Designing a minibinder against the acetyltransferase YdaF

The surface that this binder covered on YdaF, a ribosomal N-acetyltransferase from Gordonia, spanned helices, strands and their connecting loops, mixing aromatic and aliphatic side chains with charged ones. The binder had 65 residues, arranged as three helices and a short tail.

Target sequence: MGDVDELRTERLRLRQPDDGDIEAILIACQDPDIQRYTLIPVPYTRGDAEHFVHVLAPDPMSYTWTIRTLDGTFVGVVGMHTRPVGDERVTSIGYWCAAALRGRGYLGEAVTAVLDHAFTTLRIDRVRWSALVGNVYSARLAASAGFRYTGLRAETLRDRTDDVHTAVLLAVDPRTPQPWPPEVLGTSR

Starting binder sequence: KKEKYLEIGPKYIKNITKEQLIKIYNIVTYFYRKGGKYEDLSKEQKELYKIYEDYMKKYGYFFSF

The predicted pose of the binder on its target:
């Protein structure tokens, strides 16, 4: 067992990334939307996938799962990074879904399981979400998972500063779909 | 996967030895997983933590998609 507990849902198994995931991660991370919105290296190489599996995912500040269907089909990745915030236990969540597996509710199912695990087993008090402006796929998922929209701000990551949407979910919040501004969700006025 | 992380990590985290990475692993584990406080770290430990934090800001964190 790696640094995270294995999680299981109706259709999914979430596990610590291992060598068997490197090829699937490499292939999925060729997707221009993943590259654009997650700021992974471009061009994304096998060495980058090995770096992720061997160093980034098992890092002690990280909780990282690969997402597979029960029959073994690779779906994507979900993870949380702890943040250094006083005595409060705070994480920031990140996720992505392979292009061919989108639109099936898989990523939302995985994120729901991770959030439940965070608030029960890991005793996290607050989960933060942020995404680059224009990332409507991630915004719709966060709103549906119960995140409360907290506005637009500038954040610096990977030596660049970008405008990001932000949201938060507290352990005590009722994890039900939340209203967000339509322009953030990419819906009509 | 702790053993592989400690063996391979110095290849990615510039200017750090395996011994230093072991110290960082213990600092981060203590700080985030066991409820340690930043102000309890020694000056040397804070310097090591800074190297690690700079690495994670550059490579480790990613935005959602």

All structures and effects on binding described here were computed, not measured in a laboratory. Each design was made from the current lead, the best design up to that point.

Y55F changed a tyrosine in the binder's third helix that hydrogen bonded to target His51 and lay against His51, Val55 and Leu56. The predicted result was a loss of binding relative to the start. No reliable bound arrangement emerged, so the missing hydroxyl and its hydrogen bond were only a plausible cause.

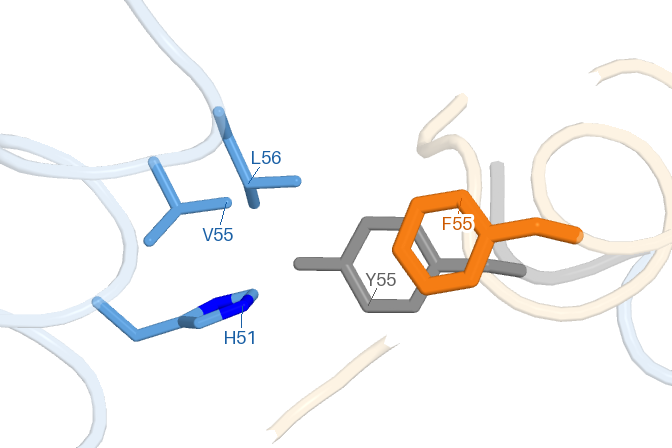
Y55F is shown with target His51, Val55 and Leu56, with the old side chain gray, the new one orange and the target residues blue. These views use one predicted model apiece and draw its polar contacts as dashes; the text counts only contacts that most of the models share.

F65D replaced the binder's terminal phenylalanine, which nestled among target Asp33, Ile34, Tyr37, Arg102 and Tyr137 and shared a backbone hydrogen bond with Tyr95. The substitution shifted predicted binding unfavorably. The binder could not be placed with confidence, but a small, charged side chain was probably a poor replacement for a ring in this partly aromatic pocket.

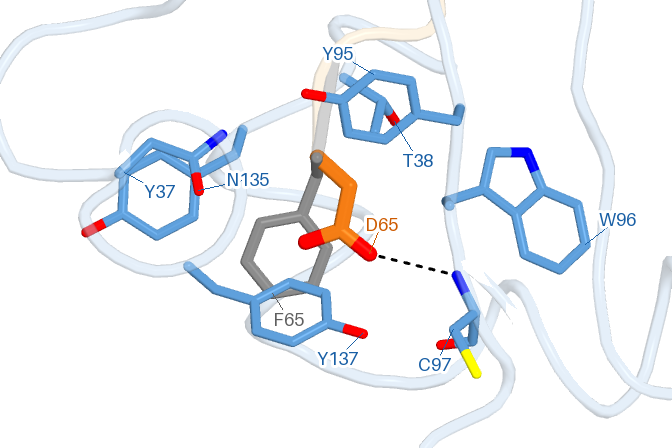
F65D is shown with target Tyr37, Tyr95 and Tyr137.

Y32G removed a second-helix ring that rested on target Met61, Thr82, Arg83 and Pro84. Binding was predicted to be greatly improved, and this design became the current lead. The glycine backbone hydrogen bonded to target Tyr63, while binder Phe31 gained contact with target Met61 and binder Arg33 with target Pro60. The bulky ring may have kept the helix from settling against this loop.

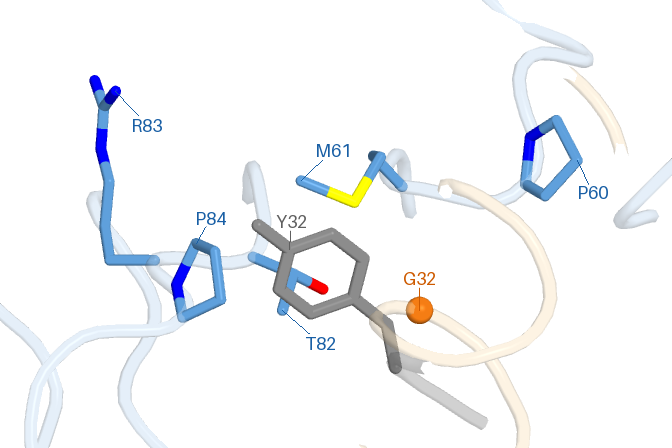
Y32G is shown with target Met61, Thr82, Arg83 and Pro84.

V28T+F31L altered the same helix, where the valine touched target Pro60 and Met61 and the phenylalanine touched target Met61 and Pro84. The result was a gain in modelled binding, and both substitutions were carried forward. The new side chains kept the same partners, so the contacts did not explain the gain, and neither substitution could be credited alone.

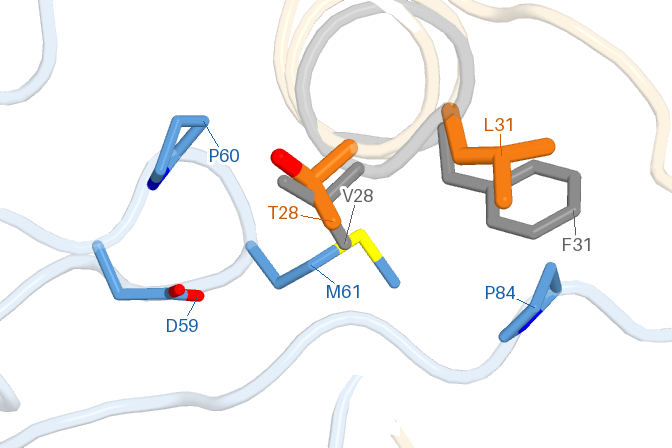
V28T+F31L is shown with target Pro60, Met61 and Pro84.

K4Q removed the charge from a first-helix position that leaned on target His54. Placed in the current lead, it left predicted binding about where it was and was not kept. Glutamine only grazed the histidine, suggesting that this contact contributed little.

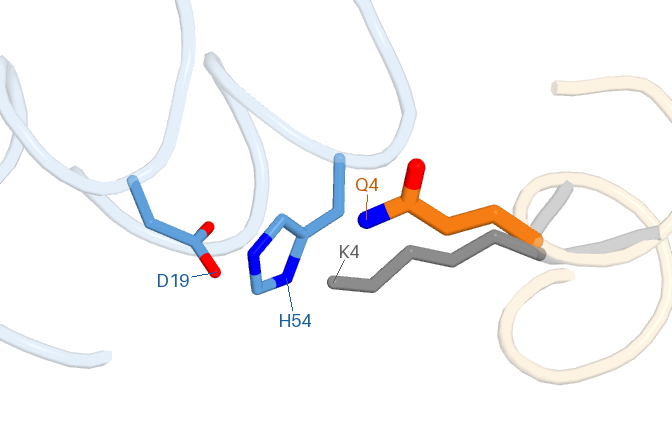
K4Q is shown with target Asp19 and His54.

G32S+Y55H changed the glycine whose backbone bonded to target Tyr63 and the tyrosine that bonded to target His51. Binding was predicted to be compromised. Binder Ser32 kept the backbone bond and added hydrogen bonds to target Pro60, Thr82 and Arg89, whereas binder His55 scarcely reached target His51. Losing the tyrosine's bond was a likely cause, consistent with Y55F, although the serine could also have contributed.

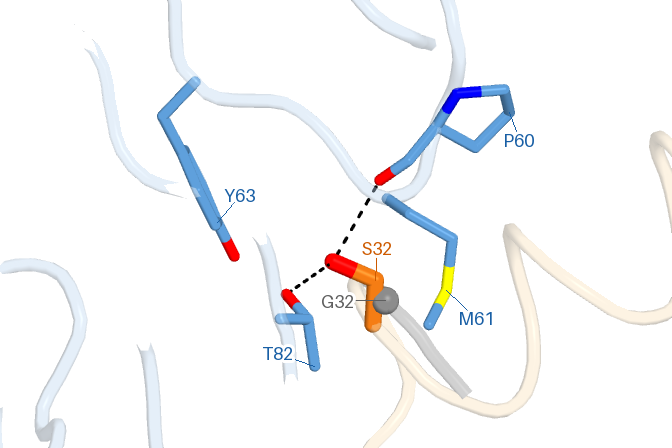
G32S is shown with target Pro60, Met61, Tyr63 and Thr82.

S64A removed a tail hydroxyl that bonded to the backbone of target Ile93 and Tyr95. Computed binding was on a par with the current lead, which stayed in place. Alanine still lay against target Tyr95, and its backbone bonded to target Asn135 and now also Ser138, so the hydroxyl appeared dispensable.

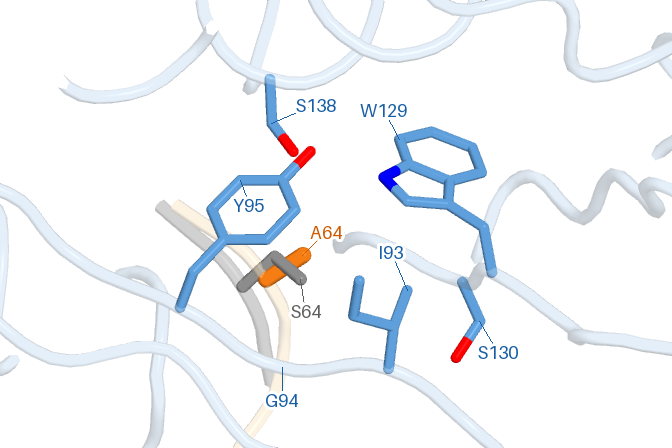
S64A is shown with target Ile93, Tyr95 and Ser138.

L31V shortened a second-helix side chain that touched target Met61 and Pro84. It left modelled binding essentially unchanged and was not retained. Valine reached only the methionine, but binder Tyr38 picked up the proline, perhaps compensating.

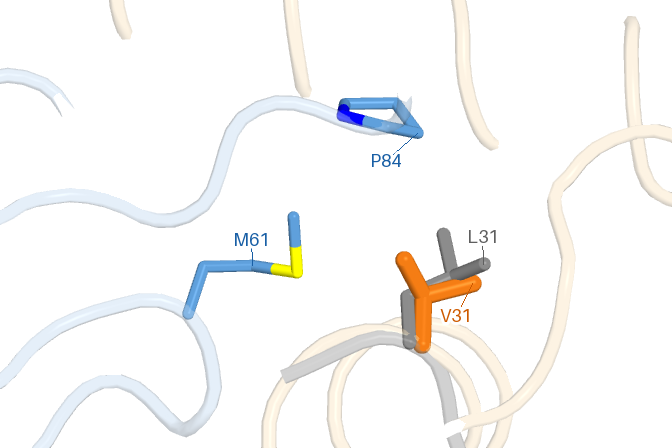
L31V is shown with target Met61 and Pro84.

K1R replaced the binder's first residue, which merely brushed target Met1. Binding was expected to be largely unaffected, and the lysine stayed. Arginine formed a salt bridge with target Asp3 and touched Pro58, but such contacts may be worth little at a potentially mobile chain end.

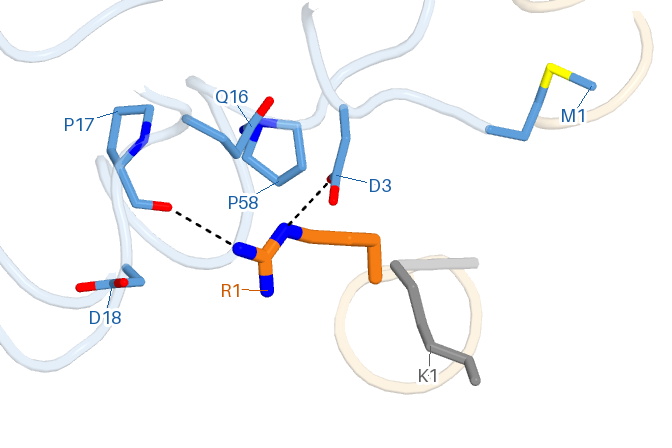
K1R is shown with target Met1, Asp3 and Pro58.

S64A+F65Y changed both the serine bonded to target Ile93 and Tyr95 and the terminal ring lodged beside target Tyr37 and Tyr137. The prediction was parity with the current lead, and neither was kept. Alanine again gave up the hydroxyl bonds, while tyrosine preserved the ring's contacts and added target Asn135. The pocket seemed to accept either aromatic residue.

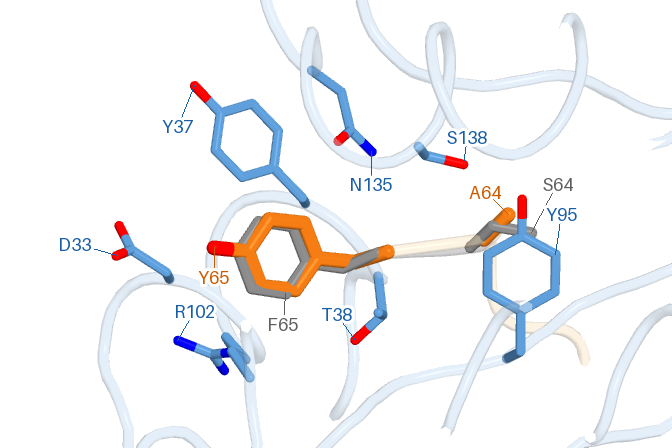
S64A+F65Y is shown with target Asp33, Tyr37, Tyr95, Arg102 and Asn135.

I8L moved the branch point of a first-helix side chain lying on target His54 and Val55. It left predicted binding much as it was, so isoleucine remained. Leucine touched the same residues, suggesting that either nonpolar shape could cover this patch.

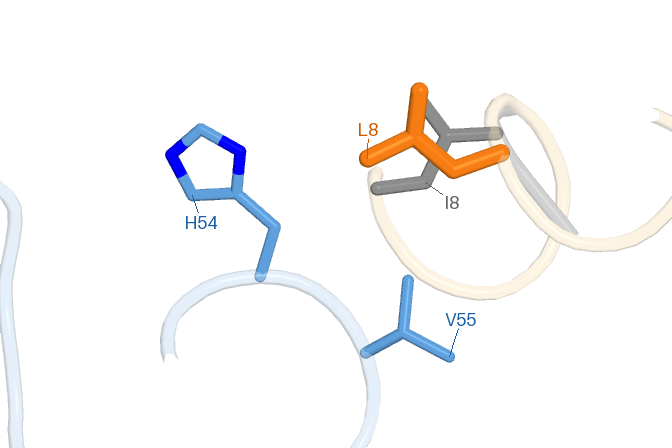
I8L is shown with target His54 and Val55.

G9M added a side chain at a first-helix position with no consistent target contact. Binding was predicted to improve greatly, making this the current lead. Methionine lay against target Val55, which binder Tyr5 no longer touched, and binder Phe62 gained contact with target Tyr95. Methionine may have both covered the nonpolar valine and steadied the helix, since glycine is a poor helix former.

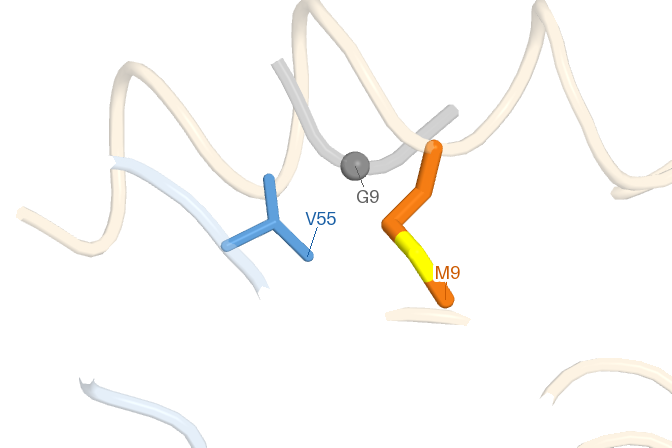
G9M is shown with target Val55.

T28I+R33K changed two second-helix residues. The threonine touched target Pro60 and Met61, while the arginine bonded to the backbone of target Gly2, Pro60 and Ser62 and rested on Tyr63. Modelled binding came out about level with the current lead, and the pair was not adopted. Isoleucine kept the threonine's partners, while lysine touched target Met1 and bonded to Pro60 through its backbone. Either the arginine's bonds were dispensable or the substitutions offset each other. Binder Met9 also lost target Val55, hinting that its benefit went beyond that contact.

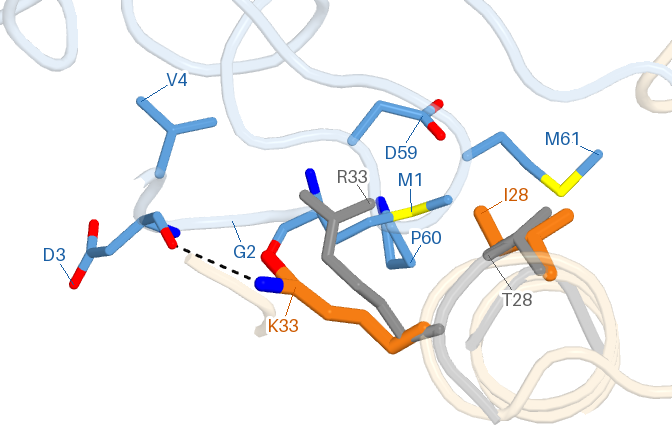
T28I+R33K is shown with target Met1, Gly2, Pro60 and Met61.

M9Y put an aromatic ring in place of the methionine on target Val55. It shifted computed binding unfavorably. Tyrosine still touched the valine, but binder Phe62 lost target Gly94, Tyr95 and Trp96. The larger, stiffer side chain may have altered how the binder sat, at the tail's expense.

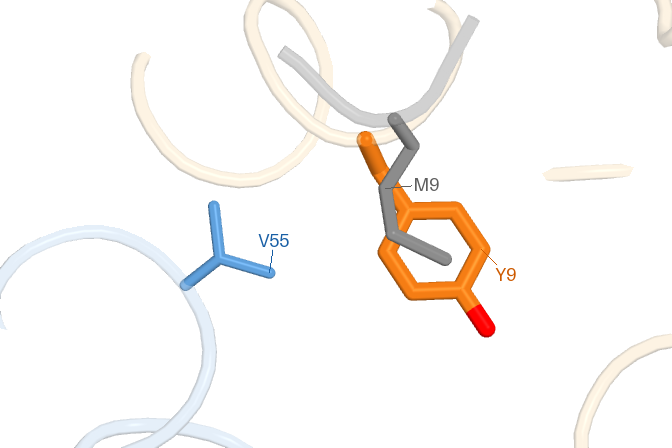
M9Y is shown with target Val55.

Y25D replaced a second-helix ring that rested on target Pro60. Binding was expected to stay about the same, and the tyrosine was retained. Aspartate hardly met the proline, and binder Gly32 and Arg33 lost bonds to target Tyr63 and Pro60, respectively. New backbone bonds from binder Leu31 and Gly36 to target Arg89 may have made up the difference.

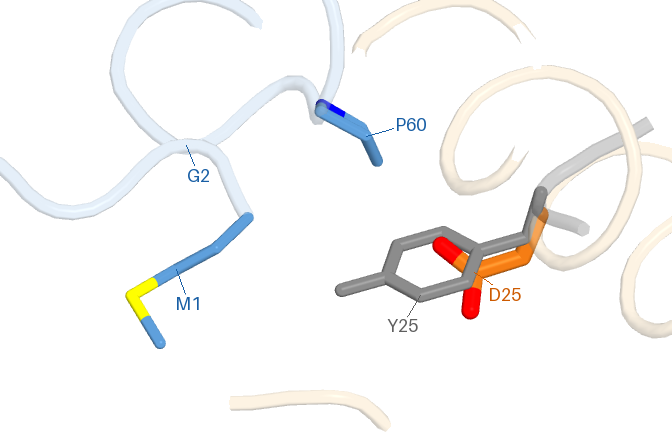
Y25D is shown with target Met1, Gly2 and Pro60.

Y55H+S64M replaced the tyrosine that bonded to target His51 and touched Leu56, along with the serine that bonded to target Tyr95 and Asn135. The result was a large loss of predicted binding. Binder His55 had no lasting contact, binder Met64 only skimmed target Ile93 and Gly94, and the third helix lost its links to target Arg158 and Asp159. Methionine was probably too large for a site that accepted serine and alanine, but its effect could not be separated from that of Y55H.

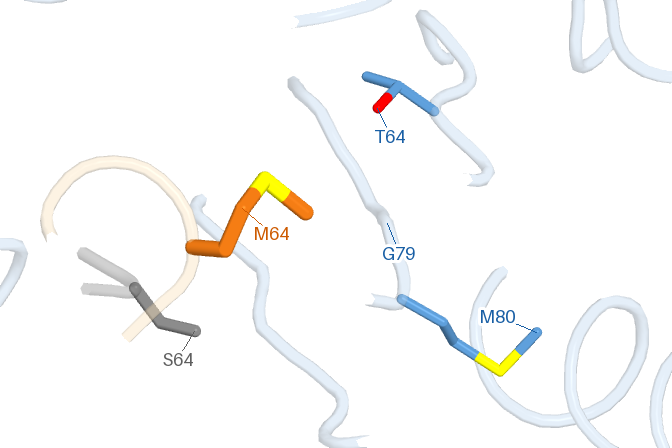
S64M is shown with target Thr64, Gly79 and Met80, with the old binder overlaid on the new pose.

The best design overall was G9M+V28T+F31L+Y32G. It was predicted to bind far better than the start, with a confidently modelled interface.

Final binder sequence: KKEKYLEIMPKYIKNITKEQLIKIYNITTYLGRKGGKYEDLSKEQKELYKIYEDYMKKYGYFFSF

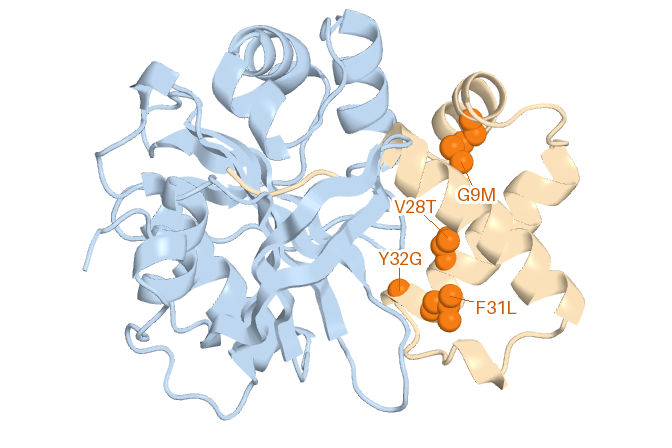
The whole final complex is shown with the target pale blue, the binder pale orange and side chains that differ from the start as orange spheres.

Taken together, the predictions favored a binder that covered target His54 and Val55 with nonpolar side chains, namely isoleucine or leucine at position 8 and methionine at 9, and that kept tyrosine at 55 to bond with target His51. Along target Pro60, Met61 and Pro84, they favored glycine at binder position 32, with threonine at 28 and leucine at 31 as a pair. In the tail, where binder Tyr61, Phe62 and Phe63 made broad contacts but were never varied, they favored a small residue at 64 and an aromatic one at 65. The choices to avoid, by these predictions, were glycine or tyrosine at binder position 9, tyrosine at 32, aspartate at 65 and phenylalanine at 55, and probably also histidine at 55 and a long side chain at 64.